# Design review: a minibinder against a GCN5-related N-acetyltransferase

An N-terminal methionine stands out at this site on the target, a GCN5-related N-acetyltransferase: it is a flexible, hydrophobic residue on a surface rich in lysine and arginine.

Target sequence: MITIDTAKKEDIDDMINLLKQLFEIEKDFTPNYEKQRKGLELLLNSKNAVIFVARYNGKVVGMCSIQTLISTAEGGKVGILEDLVVDENFRGKGIGSKLLSEAERYCKEKGGLLRLSLLADKDNKKALEFYKSRGWKFTNLICLRKFFGE

Starting binder, 69 residues: NEFEDAVFKLVRELWDEIMAEEDKVIEYIEELKKNGASEEEVEKVEDTWDAIYADLDKIVGDIADLANQ

All structures and binding outcomes here are computed predictions, not measurements.

The binder uses two helices. Its first lies across target Lys132, Ser133, Arg134 and Arg105, while its second runs from target Met1 past Gly94 to Ser133. Each trial mutates the reference, meaning the best binder so far.

## Target Ser133, Arg105 and the N-terminus

Trial 1. With Asp23Gln/Ala64Ser in place, the binder is predicted to underperform the reference. Asp23 forms a salt bridge with target Arg105, and Ala64 rests on target Ser133. The variant has no reliable pose, so lost charge and added polarity are only possible causes.

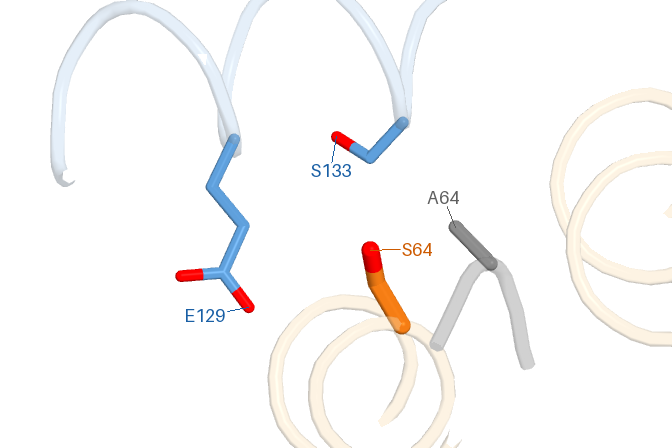
Ala64Ser near target Glu129 and Ser133, with the old side chain gray, the new one orange and target residues blue. Here and below, any dashes link polar atoms that lie close in one sampled model; the description keeps to bonds found in a majority of the models.

Trial 2. I read Arg12Ala/Glu46Ala as a predicted gain for binding, and it becomes the reference. Position 12 has no steady contact before or after. Ala46 lies against target Met1 as the glutamate does, and binder Asp50 gains packing on target Ile2. A small nonpolar neighbor may suit the methionine, though either mutation could be responsible.

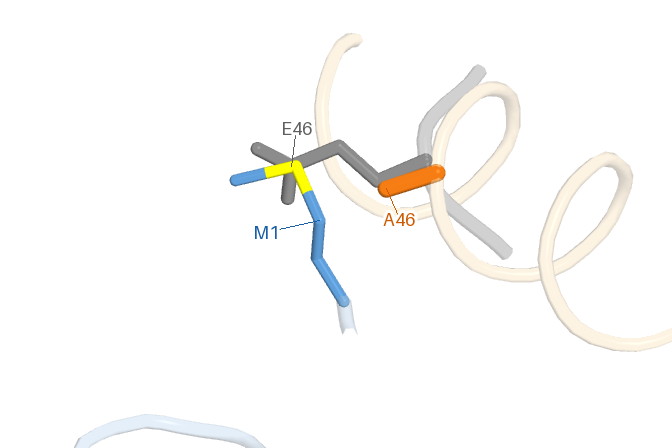
Glu46Ala beside target Met1.

Trial 3. With Glu4Asn/Phe8Leu, the modelled binder appears to bind about as tightly, so the reference stays. Position 4 has no steady partner in either design. Leu8 gives up the ring's packing on target Lys132 and Ser133, and binder Met19 leaves target Arg105. A new hydrogen bond from binder Tyr53 to the target's Gly94 backbone may compensate.

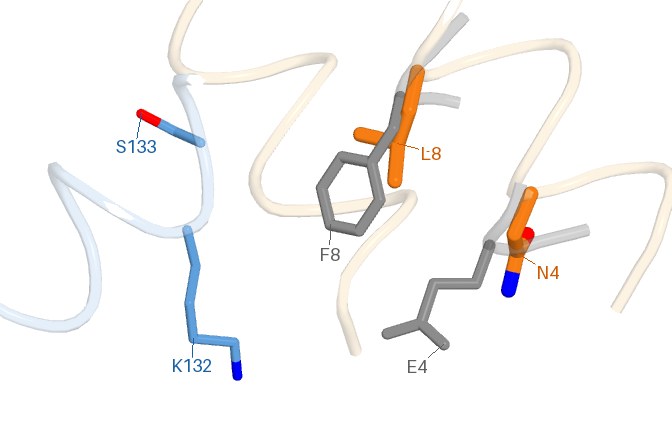
Glu4Asn/Phe8Leu with target Lys132 and Ser133.

Trial 4. Carrying Ala54Ile/Ala64Glu, the computed complex appears less stable than the reference. Ala54 sits against target Lys93 and Ala64 against target Ser133. Larger side chains may crowd these spots, but there is no dependable pose to check.

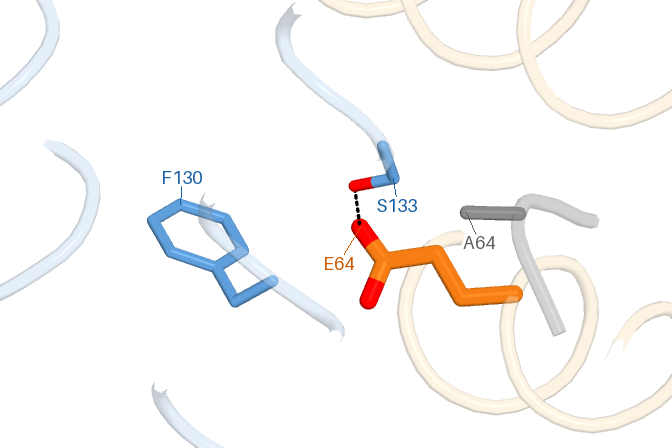
Ala64Glu near target Phe130 and Ser133.

Trial 5. For Asp23Tyr/Asp50Asn, the predicted consequence is a large loss of binding. Asp23 pairs with target Arg105, while Asp50 touches target Met1 and Ile2 and hydrogen-bonds to the latter's backbone. The variant cannot be placed reliably; removing acids from beside a basic surface is a plausible cause.

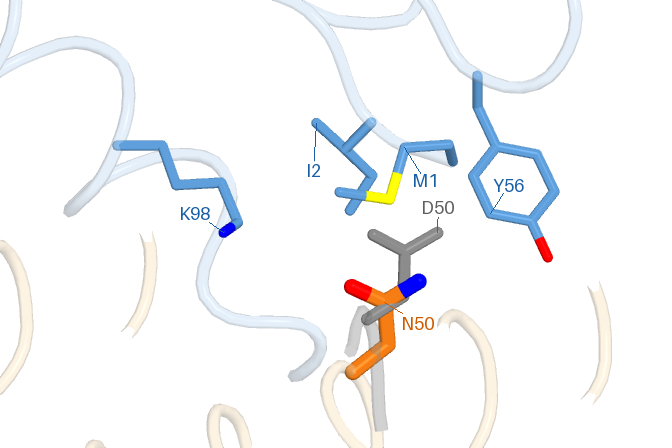
Asp50Asn among target Met1, Ile2, Tyr56 and Lys98.

Trial 6. With Glu4Asp/Asp23Gly introduced, predicted affinity falls. Position 4 still has no steady contact, whereas Gly23 loses the salt bridge to target Arg105 and may also loosen its helix. Binder Met19 and Tyr53 change contacts just as in the neutral trial 3, which points suspicion at position 23.

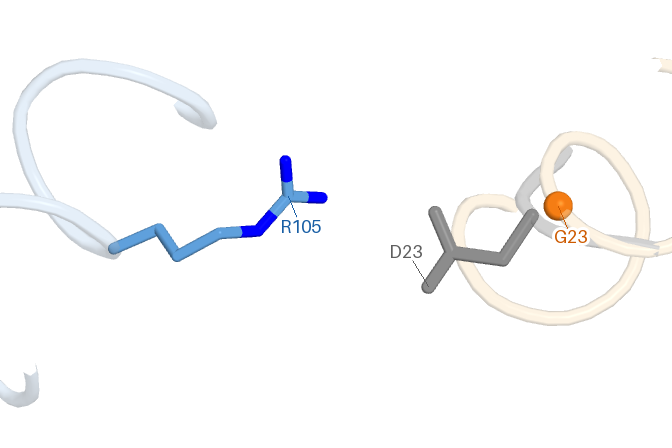
Asp23Gly opposite target Arg105.

## Around the target helix from Glu129 to Arg134

Trial 7. With Val11Leu/Asn68Ser in place, the binder is predicted to outperform the reference by a wide margin, and replaces it. Val11 only grazes target Ser133, whereas the longer leucine packs against it. Position 68 moves its hydrogen bond from target Lys132 to Glu129.

The pose shifts too. Binder Phe8 reaches target Glu129, binder Ala12 hydrogen-bonds backbone to backbone with target Ser133, and binder Met19 gains a backbone hydrogen bond to target Arg105. Binder Asp50 and Ala64 lose their packing on target Met1 and Ser133, respectively. The benefit may come from this reseating as a whole.

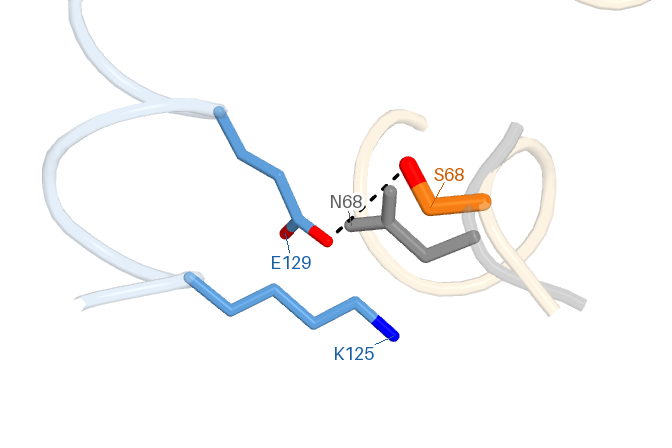
Asn68Ser near target Lys125 and Glu129, with the old binder laid onto the new pose.

Trial 8. As I see it, Phe8Tyr/Ala12Lys is a predicted loss for binding. Tyr8 keeps target Lys132 and Ser133 but loses Glu129. Lys12 retains the backbone hydrogen bond and adds packing on target Gly135, yet its positive charge may be unwelcome beside target Arg134.

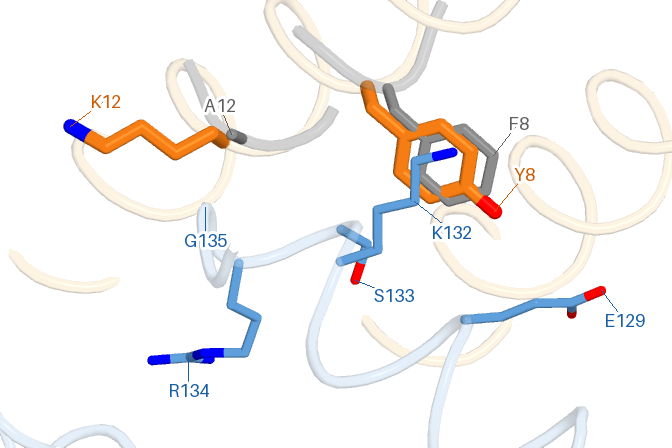
Phe8Tyr/Ala12Lys with target Glu129 and Lys132 through Gly135.

Trial 9. With Phe8Asp/Asp57Tyr, the binder is expected to bind far less tightly. In the reference, Phe8 covers the target helix, and Asp57 touches target Gly94, hydrogen-bonds to Ser97 and pairs with Arg134. No trustworthy pose emerges, but the mutations plausibly remove broad packing at one spot and crowd a polar network at the other.

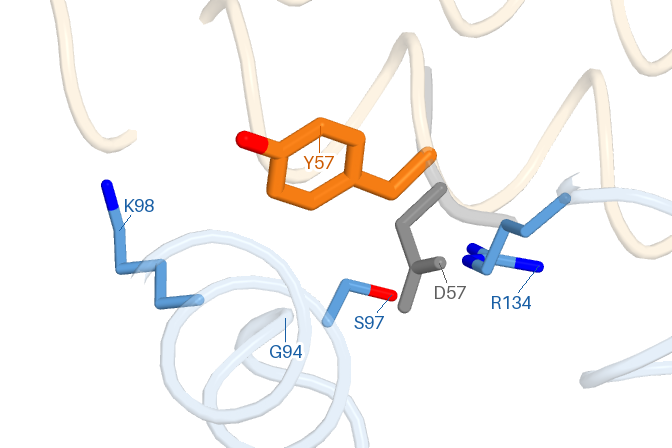
Asp57Tyr laid onto the earlier pose, with target Gly94, Ser97, Lys98 and Arg134.

Trial 10. Carrying Phe8Glu/Asp65His, the modelled complex appears less stable than the reference. Glu8 gains a salt bridge to target Lys137 but packs only on Lys132. His65 trades a salt bridge with target Lys126 for a hydrogen bond to Glu129. Binder Leu11, Ala12 and Met19 lose the contacts gained in trial 7, which may outweigh the new polar pairs.

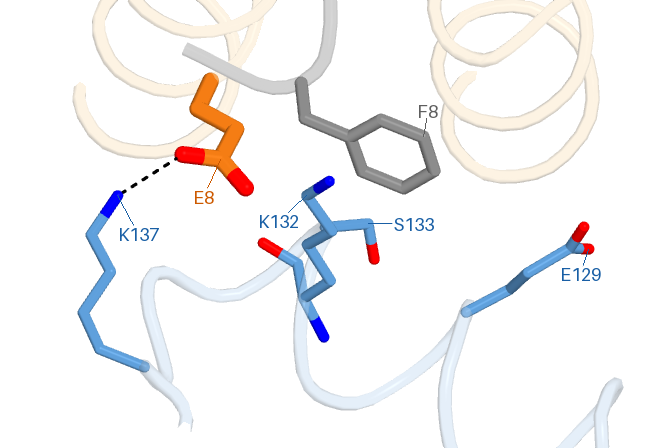
Phe8Glu with target Glu129, Lys132, Ser133 and Lys137.

Trial 11. Ala64Lys/Ser68Asp brings a large predicted loss in complex formation. Ala64 skims target Glu129 and Ser133, and Ser68 hydrogen-bonds to that glutamate. Lysine may be too long and aspartate may repel the acid, although no reliable pose confirms either idea.

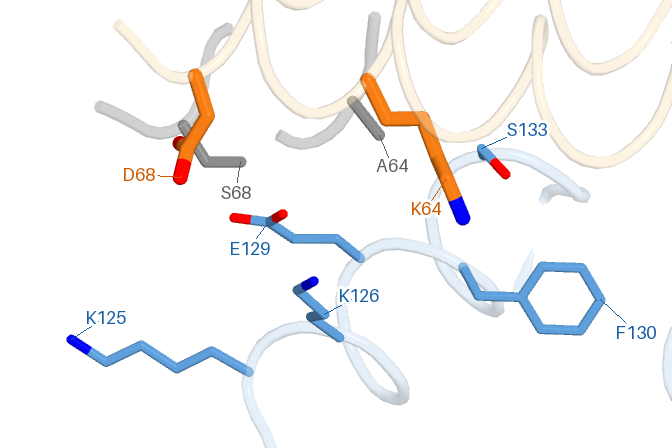
Ala64Lys/Ser68Asp with target Lys125, Lys126, Glu129, Phe130 and Ser133.

Trial 12. With Phe8Gln/Asp47Tyr introduced, computed affinity falls. Gln8 leaves the target helix to hydrogen-bond with the backbone of target Gly135, and Tyr47 drops the aspartate's hydrogen bond to the backbone of target Met1. The pose shifts, and binder Leu11, Ala12 and Met19 again lose their trial 7 contacts. New ones, including a salt bridge from binder Asp5 to target Lys137, apparently do not compensate.

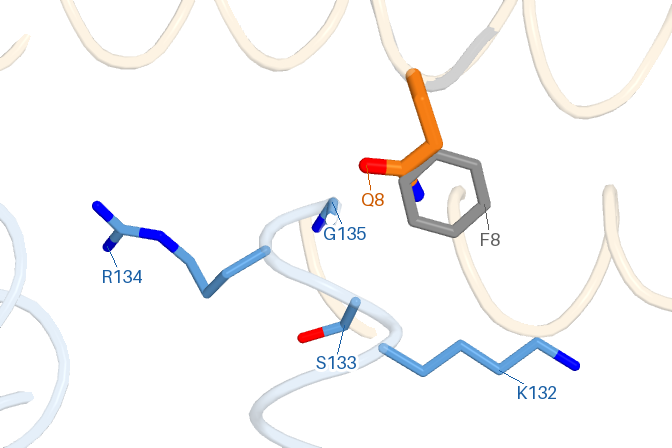
Phe8Gln with target Lys132 through Gly135, the old binder laid onto the new pose.

Trial 13. With Ala64Leu/Asp65Glu in place, the binder is predicted to fall far short of the reference. Leu64 packs more fully on target Ser133, but Glu65 loses target Lys126. Salt bridges from binder Glu4 to target Lys132 and binder Glu22 to target Arg105 also disappear. Bulk at position 64 may buy local contact at the expense of the overall fit.

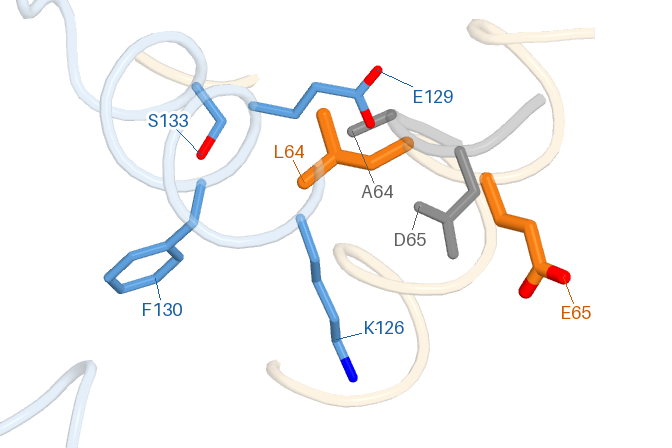
Ala64Leu/Asp65Glu with target Lys126, Glu129, Phe130 and Ser133.

Trial 14. I count Ile26Thr/Val60Ser/Asp65Ser as a predicted gain, and all three mutations carry forward. Position 26 has no steady contact in either design, and position 60 only brushes the target. Ser65 gives up the salt bridge to target Lys126 but removes a negative charge from beside target Glu129. Relief of that repulsion is a reasonable explanation, though it is not tested alone.

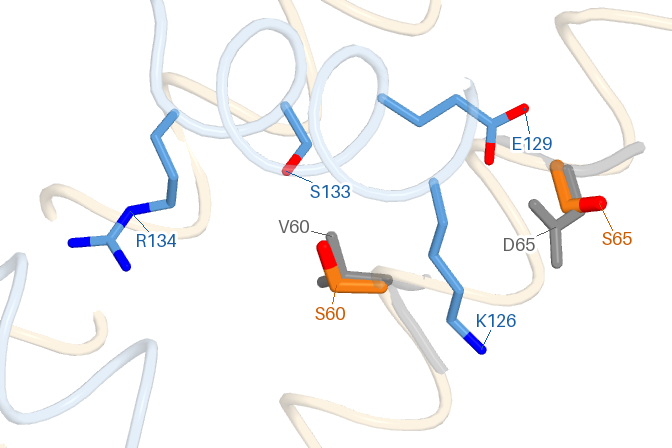
Val60Ser/Asp65Ser with target Lys126, Glu129, Ser133 and Arg134.

## Target Lys93 to Lys98 and the flanking contacts

Trial 15. With Phe8Gln/Trp15Phe/Ala46Asp, the modelled binder appears to bind far less tightly. Gln8 again moves to target Gly135. The smaller ring of Phe15 keeps target Arg134 but no longer reaches Ser97, while Asp46 still touches target Met1. Binder Ala12 loses its bond to target Ser133, and binder Met19 and Glu22 lose theirs to target Arg105. Reduced aromatic packing may unsettle the first helix.

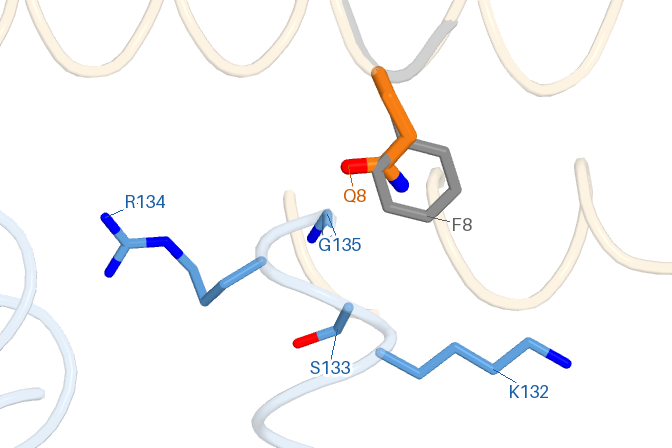
Phe8Gln near target Lys132 through Gly135, with the old binder overlaid on the new pose.

Trial 16. Carrying Glu22Pro/Asp50Lys, the complex is predicted to be much less stable than the reference. Both acids pair with target Lys98, and Glu22 also pairs with target Arg105. Proline could distort the helix and lysine could turn attraction into repulsion, but the variant's pose is too uncertain to show this.

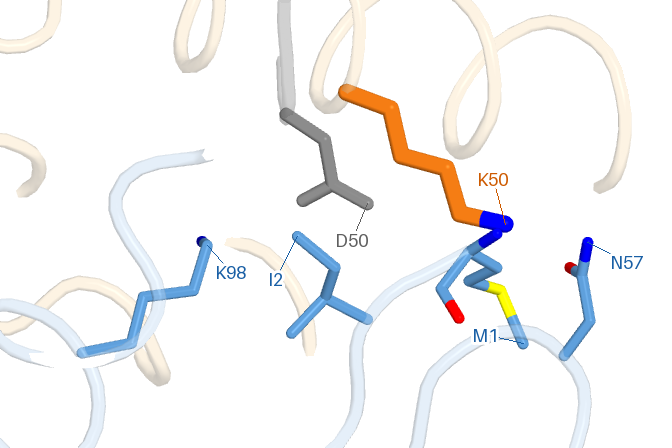
Asp50Lys laid onto the earlier pose, with target Met1, Ile2, Asn57 and Lys98.

Trial 17. For Leu11Gln/Ala12Leu/Ala54Glu, the computed consequence is a large loss of binding. Leu11 and Ala12 hold target Ser133, and Ala54 rests on target Lys93. Polarity at position 11 or bulk at the alanines could spoil these close approaches; without a credible pose, the cause stays open.

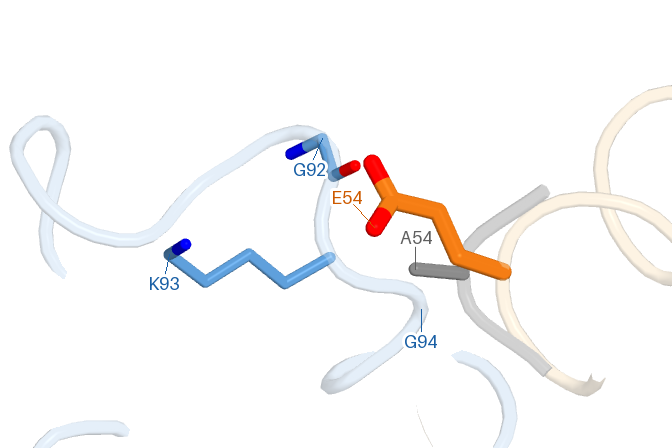
Ala54Glu beside target Gly92, Lys93 and Gly94.

## The whole interface

The best design comes from trial 14 and is predicted to bind far better than the start, with a confidently modelled interface. It carries Val11Leu/Arg12Ala/Ile26Thr/Glu46Ala/Val60Ser/Asp65Ser/Asn68Ser.

Final sequence: NEFEDAVFKLLAELWDEIMAEEDKVTEYIEELKKNGASEEEVEKVADTWDAIYADLDKISGDIASLASQ

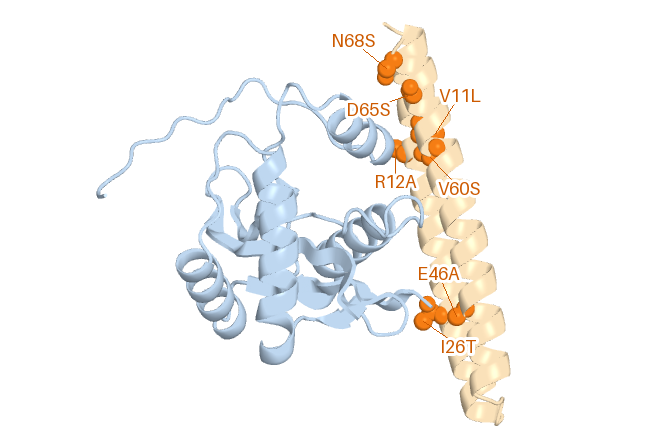
The final complex, with the target pale blue, the binder pale orange and side chains that differ from the start as orange spheres.

Every trial combines mutations, so preferences at single positions are inferences. On the binder's first helix, the predictions favor a hydrophobic face of Phe8, Leu11 and Trp15 around target Ser133 and Arg134, with a small Ala12 where the backbones meet. Leucine at position 8 is tolerated in the early pose, but every later variant replacing Phe8 loses.

They also favor acids at binder positions 22, 23 and 50, facing target Lys98 and Arg105, and neutral serines at 65 and 68, near target Glu129. Binder Ala46, Asp47 and Asp50 hold the target's N-terminus. Binder Tyr53, never varied, and Asp57 supply packing and hydrogen bonds around target Gly94 and Ser97.

The predictions argue against enlarging binder Ala54 or Ala64, removing the acids that meet the target's basic patch, and placing like charges across the interface.